# Tuning a helical minibinder against CheW

The surface covered by this binder was a mixed patch of strands, loops and short helices on CheW, a chemotaxis protein from Gammaproteobacteria. Much of it was hydrophobic, with charged side chains and exposed backbone around the edges. The 90-residue binder laid two helices across it.

Target sequence: MANEIRGIMIPVSKEKKVLLPNAIIAEVVSYDDIKKVDNAPDWLLGNINWRGYDIPLICYETLSTGKNLDGKITGRVAVIKALGDIEKMPYFAMLVEGVPRLQLVTQGDLQVHEMEDEENNAIASRVTIAEDMSEIPNIRYIEHILNVSLHS

Starting binder: QSASEPMAMGYEMALVAYATWFQEYLLLLRLALPKLGANSRLRRRFRLLFDELEEEFEEEFEEFLERFRRFFEEEERRRRRRRRRRRRRR

Computed backbone of the complex, before any changes:
């Protein structure tokens, strides 16, 4: 039977893309203002207003590597539908640094790579598909640390 | 802010939509399940993550269904209260 998914490749920095199901993405939009969160870690940029929601905005590159993006943050965000506790945080946003592209993912398409540091909990897997390298984020881990950071 | 924005889809559509994107994420992880040697730490780490997420999906989906049921029961209670009020005002 079909083991396939409509995926989306999302550039999150000049060097890194993430691979997620297209179904998890609510919208890719521009943002105006970021409202800072007190005592936030560097990867939690703050809150933005989207369709009347105040939702947290993260930088996946900073979360996954510890390095801040060089340059401005005037790009777009991908609004992601949360997997858990949707009454408290139904959405969060991730910085986008380029043009997202649809990518069909079928059984056997993904080449899975070894990771030098398996303790990076934000990364579920590093993969290549069609000679295009990306990471699958660990969304539930990200939601967990967002909850900790927003409610401390 | 509209507290009803998630509810604009209706409860039936919201339930289907929630199950869809969670299941799509699980499917993506399954498609990325490494076929590495049995002793690979990467394969074991990934399988542990996948198994934990499957358990979480079942728990979250059951909680979603329970929340939906409670909302429906509250709407029925409000309708019954309105009907009883009209009867008592004879």
């Amino acid at each position: 039977m079909a083991n396939e998914i409509r995926g989306i490749m999302i550039p999150v920095s000049k060097e890194k893309k993430v691979l997620l199901p297209n179904a998890i993405i609510a919208e890719v939009v521009s943002y105006d203002d970021i409202k800072k969160v007190d005592n936030a870690p560097d990867w939690l940029l703050g809150n933005i207003n989207w369709r009347g929601y105040d939702i947290p905005l993260i930088c996946y590159e900073t979360l996954s590597t510890g390095k801040n993006l060089d340059g401005k943050i005037t790009g777009r965000v991908a609004v992601i539908k949360a997997l858990g506790d949707i009454e408290k945080m139904p959405y969060f946003a991730m910085l986008v640094e380029g043009v997202p592209r649809l990518q069909l993912v079928t059984q056997g398409d993904l080449q899975v790579h070894e990771m030098e540091d398996e303790e990076n909990n934000a990364i579920a897997s590093r993969v290549t598909i069609a000679e295009d390298m990306s990471e699958i984020p660990n969304i539930r881990y990200i939601e967990h640390i967002l909850n900790v950071s927003l409610h401390s | 802010q509209s507290a009803s924005e998630p509810m604009a889809m209706g409860y039936e559509m919201a339930l289907v939509a929630y199950a869809t994107w969670f299941q799509e994420y699980l499917l993506l992880l399954r498609l990325a399940l490494p076929k590495l040697g049995a002793n690979s730490r990467l394969r074991r780490r990934f399988r542990l993550l996948f198994d934990e997420l499957e358990e979480e999906f079942e728990e979250e989906f059951e909680e979603f269904l329970e929340r939906f049921r409670r909302f429906f029961e509250e709407e029925e209670r409000r309708r019954r209260r309105r009907r009883r009020r009209r009867r008592r005002r004879r």

All structures and outcomes here were computed rather than measured, so statements about binding are predictions. Each candidate was built on the current lead, initially the starting binder, and compared with it. Changes always refer to binder residues.

## 1. A32M

A32, on the binder's first helix, only grazed the target's L110, V112, S125, V127 and I136. With methionine there, computed binding fell sharply, and no reliable pose emerged. The light contact probably marked a tight space with little room for a long side chain.

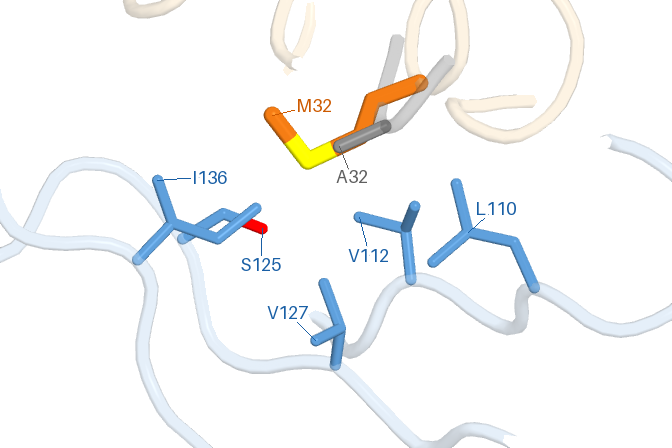
A32M beside target L110, V112, S125, V127 and I136, with the old side chain gray, the new one orange and target residues blue. In every panel, a dashed line is a polar contact in that particular model; only those that persist from model to model count as bonds in the text.

## 2. L28A + E56L

L28, on the first helix, nestled against the target's I5, L19, L20, P21 and I136. E56, on the second, formed a salt bridge with target R140. The calculation strongly disfavored this pair and could not place the binder with confidence. Alanine would leave a hydrophobic hollow underfilled and leucine cannot pair with a charge, so either change could have been responsible.

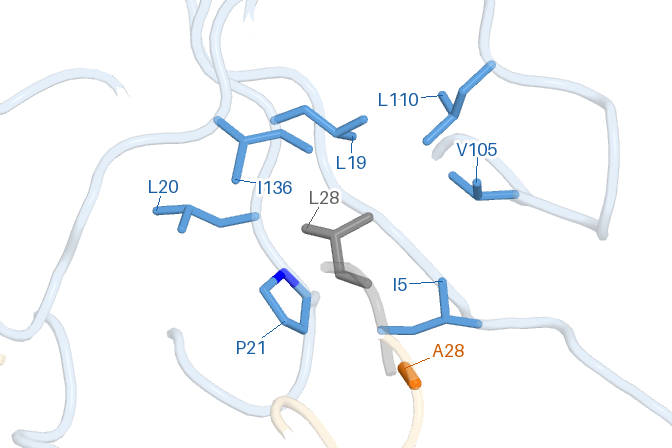
L28A, laid onto the earlier pose, among target I5, L19, L20, P21 and I136.

## 3. F22Y + L28F

F22 rested on target L83 from the first helix, while L28 filled the hollow around target I5 and L20. Computed binding dropped steeply, leaving no trustworthy pose. A rigid ring may not have fitted where leucine did, though the new hydroxyl at position 22 could also have contributed.

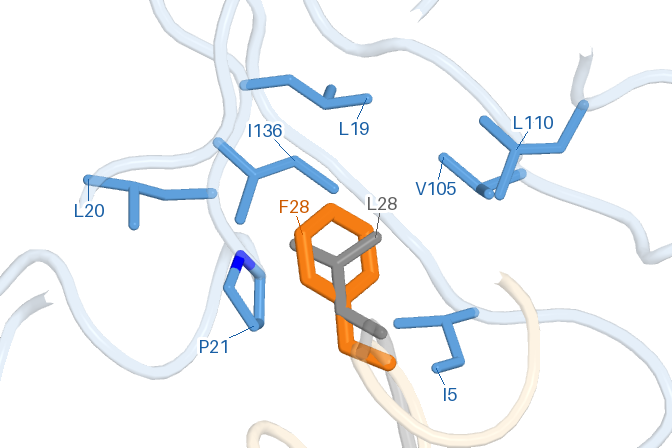
L28F with target I5, L19, L20, P21 and I136.

## 4. R45M + L49A

On the second helix, R45 lay against target E118 and hydrogen-bonded to the backbone of E118, N120 and I123. L49 touched target A124 and N138. The candidate was disfavored by the calculation, and its placement was uncertain. Methionine cannot donate arginine's hydrogen bonds and alanine offers less packing surface, but the two costs could not be separated.

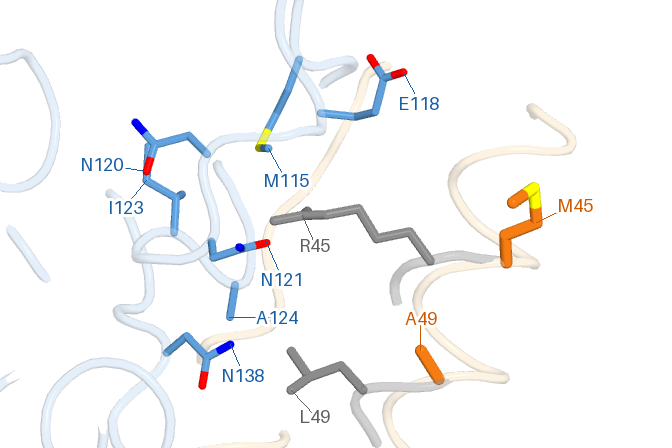
R45M + L49A, laid onto the earlier pose, near target E118, N120, I123, A124 and N138.

## 5. E24G

E24, within the first helix, leaned on the target's I5, P21 and A23 without forming a salt bridge. Computed binding went down with glycine, and no dependable pose was found. Glycine removes the whole side chain and tends to loosen helices, a plausible liability amid so many contacting residues.

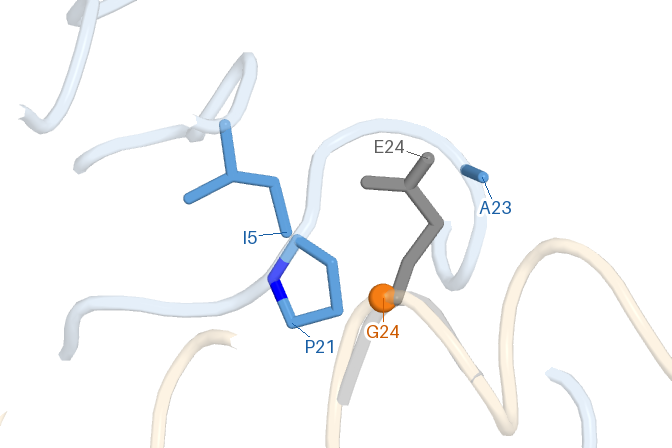
E24G next to target I5, P21 and A23.

## 6. A32F

This change returned to the alanine that brushed the target surface around L110, V112 and I136. Phenylalanine was heavily disfavored by the calculation, again without a credible pose. Since a flexible chain and a flat ring had both fared badly, size was the likely problem.

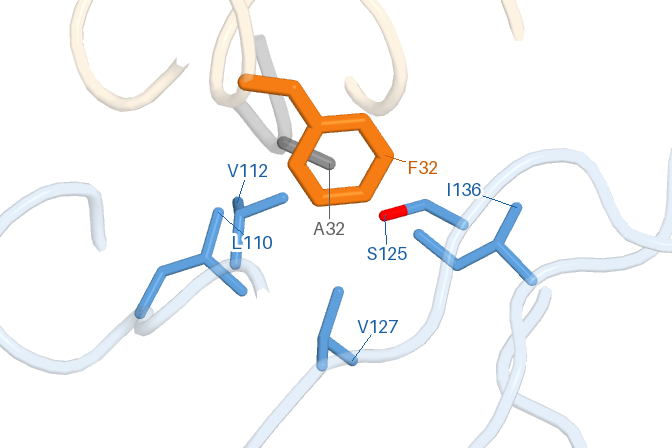
A32F facing target L110, V112, S125, V127 and I136.

## 7. Y25H + P34A

Y25, on the first helix, packed against target L20, P21, L83 and I139 and hydrogen-bonded to the backbone of P137 and I139. P34, farther along, touched target V112. Computed binding went far down, and the pose was unresolved. Histidine is shorter and more polar than tyrosine and probably could not do both of its jobs, although losing the proline may also have altered the helix.

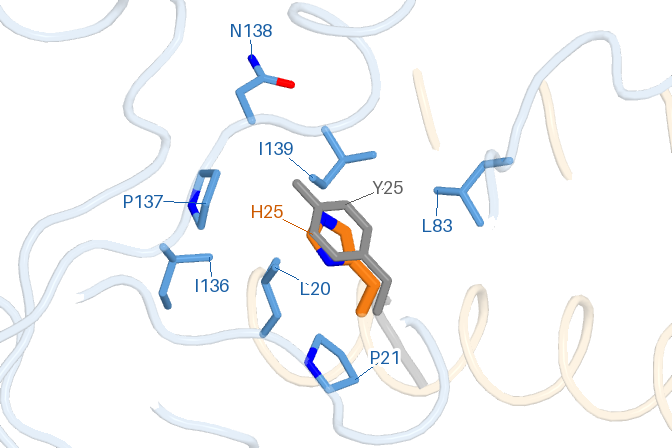
Y25H with target L20, P21, L83, P137 and I139.

## 8. L28M + R67Y

L28 occupied its hydrophobic hollow, and R67, on the second helix, lay against target E87 in a salt bridge. The calculation disfavored the combination and gave no firm pose. Methionine keeps the greasy character but lacks leucine's branched shape, while tyrosine gives up the charge. Either might explain the decline.

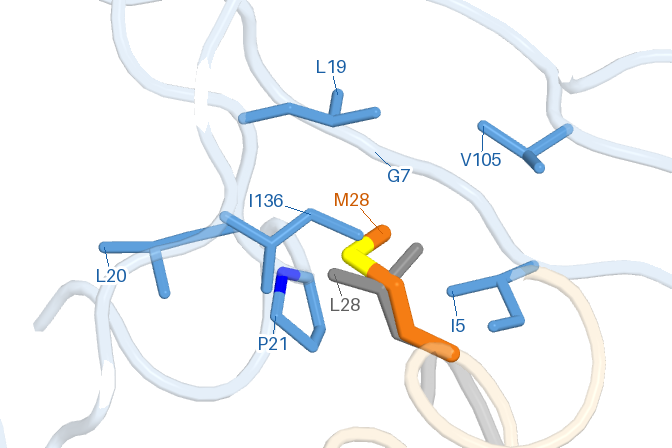
L28M among target I5, L19, L20, P21 and I136.

## 9. F46L

F46, on the second helix, sat against target A124 and S125. With leucine, computed binding went up, and this candidate became the current lead.

L46 kept only the A124 contact. Meanwhile, binder K35 gained packing against target Q107 and V112 and a hydrogen bond to the Q107 backbone. Contacts from binder E24 to target A23, L31 to V105 and R45 to E118 thinned out. The smaller side chain may have let the end of the first helix settle closer to the target.

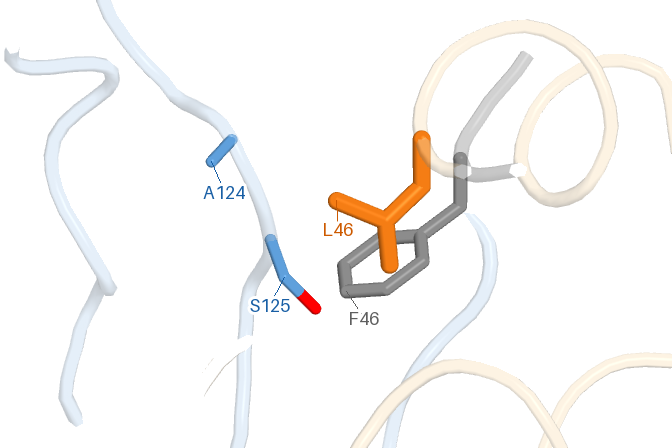
F46L beside target A124 and S125.

## 10. W21A + F22S

W21, on the first helix, covered target A23, I24 and K81 and hydrogen-bonded to the A82 backbone. Its neighbor F22 touched target L83. Computed binding was essentially unchanged, so the current lead stayed.

A21 still reached target I24 and K81 but lost the hydrogen bond, and S22 merely skimmed L83. Binder E24 and L31 regained their contacts with target A23 and V105, respectively. The two rings appeared dispensable here, despite their size.

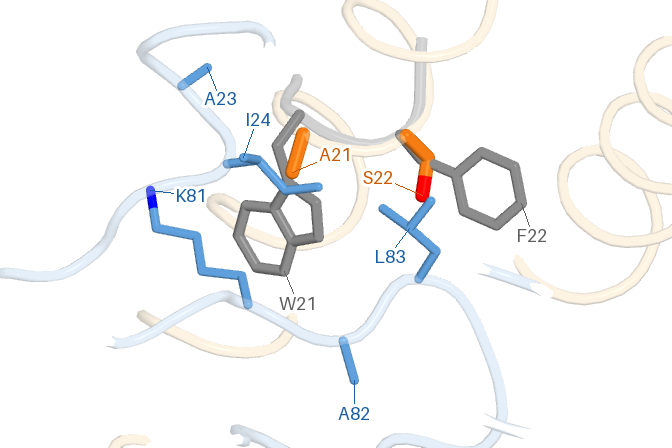
W21A + F22S with target A23, I24, K81, A82 and L83.

## 11. L31M + L53A

L31, on the first helix, contacted target N3 and Q107, and L53, on the second, lay against target R140. The calculation favored this pair, and both changes joined F46L in the current lead.

M31 kept leucine's partners and added target E4 and I5, while A53 scarcely reached R140. Binder L42 and R45 gained packing on target E118, and R45 gained a hydrogen bond to the N120 backbone. Binder S40 lost its hydrogen bond to target E114, and L49 lost touch with R140. Methionine's reach along the target's N-terminal strand is an appealing explanation, but neither change was tried alone.

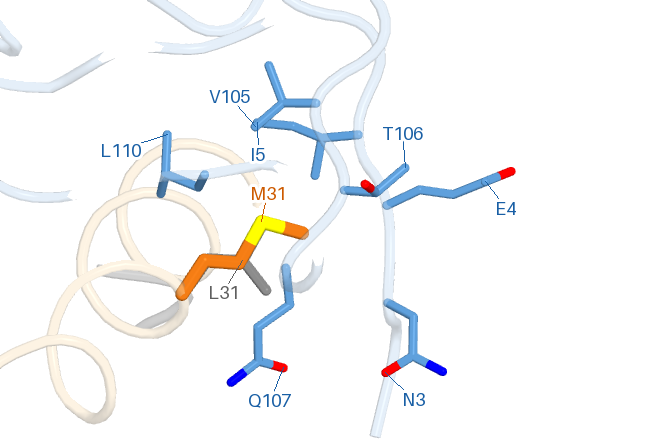
L31M near target N3, E4, I5 and Q107.

## 12. R30L + M31H

R30, on the first helix, had no lasting target contact, whereas M31 stretched across target N3, E4, I5 and Q107. Computed binding plunged, with no convincing pose. A polar ring probably followed this surface less well than a flexible chain, though R30L could have affected the binder itself.

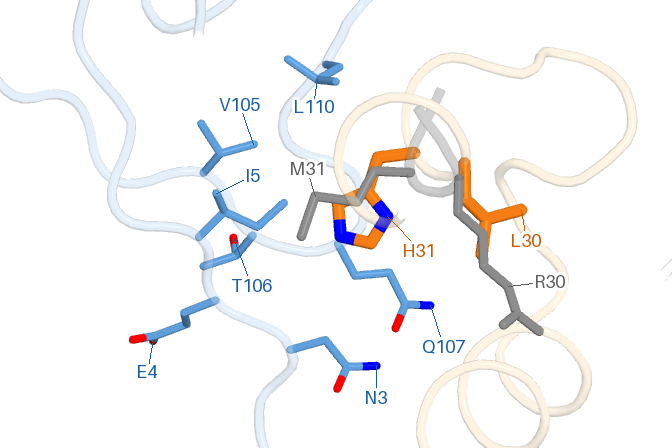
R30L + M31H with target N3, E4, I5 and Q107.

## 13. L42P + R45I

L42, on the second helix, touched target E114, M115 and E118. R45 lay against E118 and hydrogen-bonded to the target backbone at E118, N120, I123 and A124. The calculation rated this candidate about level with the current lead, which was retained.

The pose shifted. P42 lightly brushed target A124 and S125, and I45 packed against A124 and N138. Binder E24, M31 and R41 picked up target I5, T106 and M115, respectively, while K35 lost its hold on Q107 and V112. The new packing apparently offset the lost hydrogen bonds, so arginine was not the only workable residue at 45.

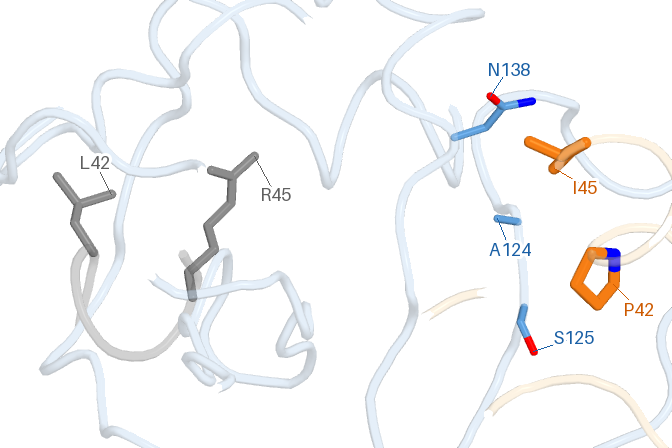
L42P + R45I near target A124, S125 and N138, with the old binder laid onto the new pose.

## 14. E24A + E63R

E24 now touched only target P21, and E63, on the second helix, had no persistent partner on the target. Computed binding rose, and both changes were carried into the current lead.

A24 kept the P21 contact and R63 still made none, so the contacts did not explain the gain. Unlike the earlier glycine, alanine supports a helix, and it removes an unpaired charge beside a nonpolar surface. The pair also made the binder more positive, which might suit an acidic target.

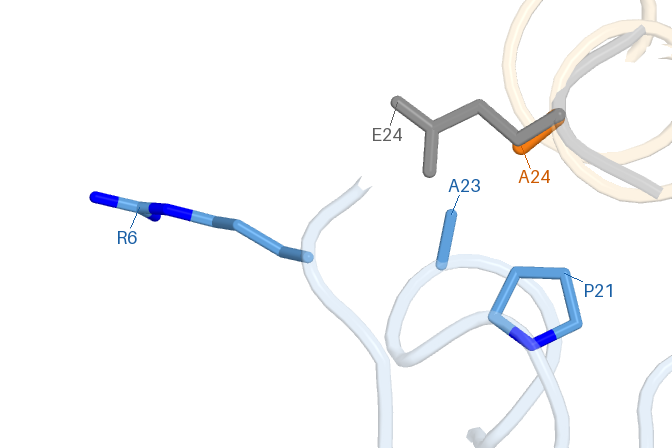
E24A beside target R6, P21 and A23.

## 15. G37R

G37 sat in the loop between the binder's helices, clear of the target. Arginine there was disfavored by the calculation. It found no partner, and binder L49 lost its contact with target N138. The turn may have relied on backbone angles that glycine adopts most easily.

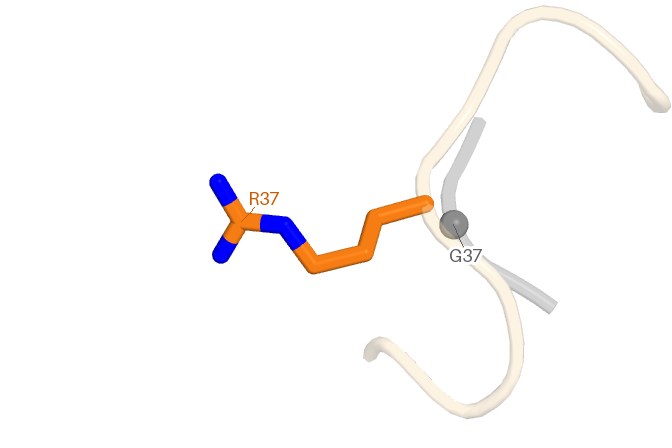
G37R, with no target residue close enough to be drawn.

## 16. A17Q + E66R

Neither A17, on the first helix, nor E66, on the second, engaged the target consistently. Computed binding held about steady, and the changes were not kept. Both new side chains also stayed off the target, suggesting that added positive charge was not enough in itself.

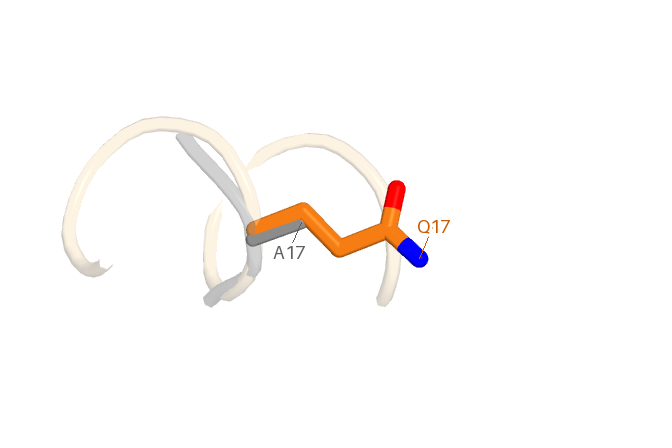
A17Q, with no target residue near enough to be shown.

## 17. M31F + R45Y

M31 spanned target N3, E4, I5, V105 and Q107. R45 lay against target M115 and E118 and made its backbone hydrogen bonds along the adjoining loop. The calculation came out strongly against this pair and yielded no reliable pose. Both changes put stiff rings in place of flexible chains, and either may have crowded the interface.

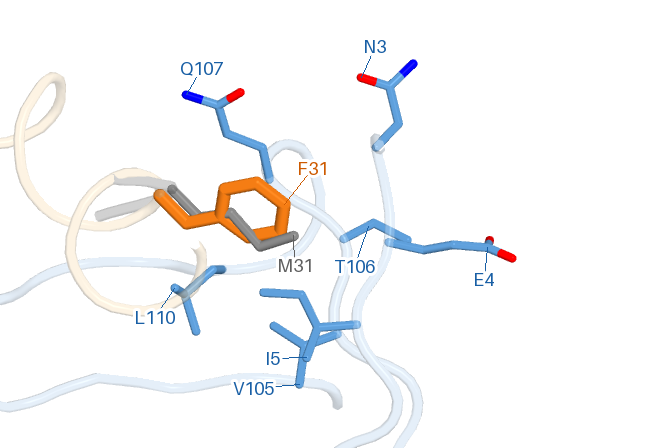
M31F with target N3, E4, I5, V105 and Q107.

## 18. A32V

In the current lead, A32 made only glancing contact with target L110, V112 and S125. Valine sent computed binding down, though less than methionine or phenylalanine had in the starting binder.

V32 packed against target V112 and S125. However, binder R45 lost its packing on target E118 and its hydrogen bond to the A124 backbone, and binder E52 lost a salt bridge with target R140. Even modest extra bulk seemed to nudge the second helix out of position.

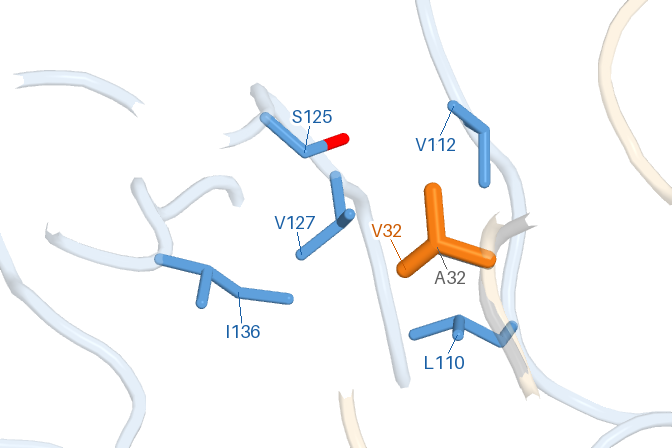
A32V against target L110, V112, S125, V127 and I136.

## The final design

The best design overall was candidate 14, carrying E24A + L31M + F46L + L53A + E63R. Its computed binding was far above that of the starting binder, and its interface was predicted with confidence.

Final binder: QSASEPMAMGYEMALVAYATWFQAYLLLLRMALPKLGANSRLRRRLRLLFDEAEEEFEEEFERFLERFRRFFEEEERRRRRRRRRRRRRR

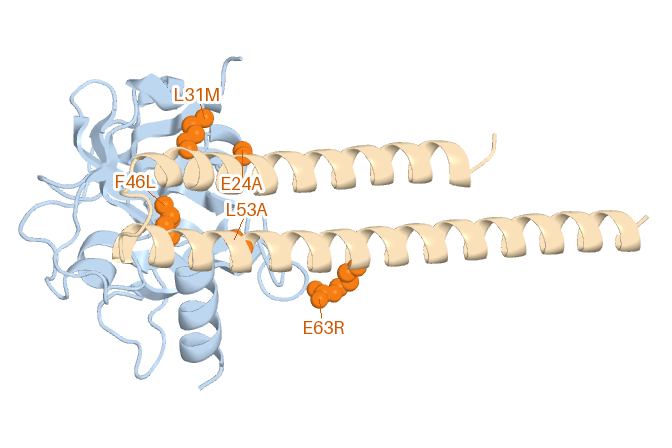
The final complex, with the target pale blue, the binder pale orange and the side chains that differ from the start as orange spheres.

## What this target wants from a binder

The predictions favored a closely fitted first helix. Y25 supplied both packing and backbone hydrogen bonds around target P137 and I139, and L28 filled the hollow formed by I5, L19, L20, P21 and I136. Every candidate that replaced either was disfavored, although each carried a second change. Position 32 did best as alanine. The favored pairs included flexible methionine at 31 and small, helix-friendly alanine at 24, while the rings at 21 and 22 could be removed at no evident cost.

On the second helix, the calculation preferred leucine to phenylalanine at 46 and accepted alanine at 53. The best pose used R45 to bind the target backbone between E118 and A124, although a shifted pose managed without it. Complementary charges lined the edge, with binder R41 meeting target E118 and binder E52 and E56 meeting target R140.

The predictions argued against extra bulk at 32, glycine at 24 and arginine in place of the loop glycine at 37. With less certainty, they also argued against rings at 28 and 31.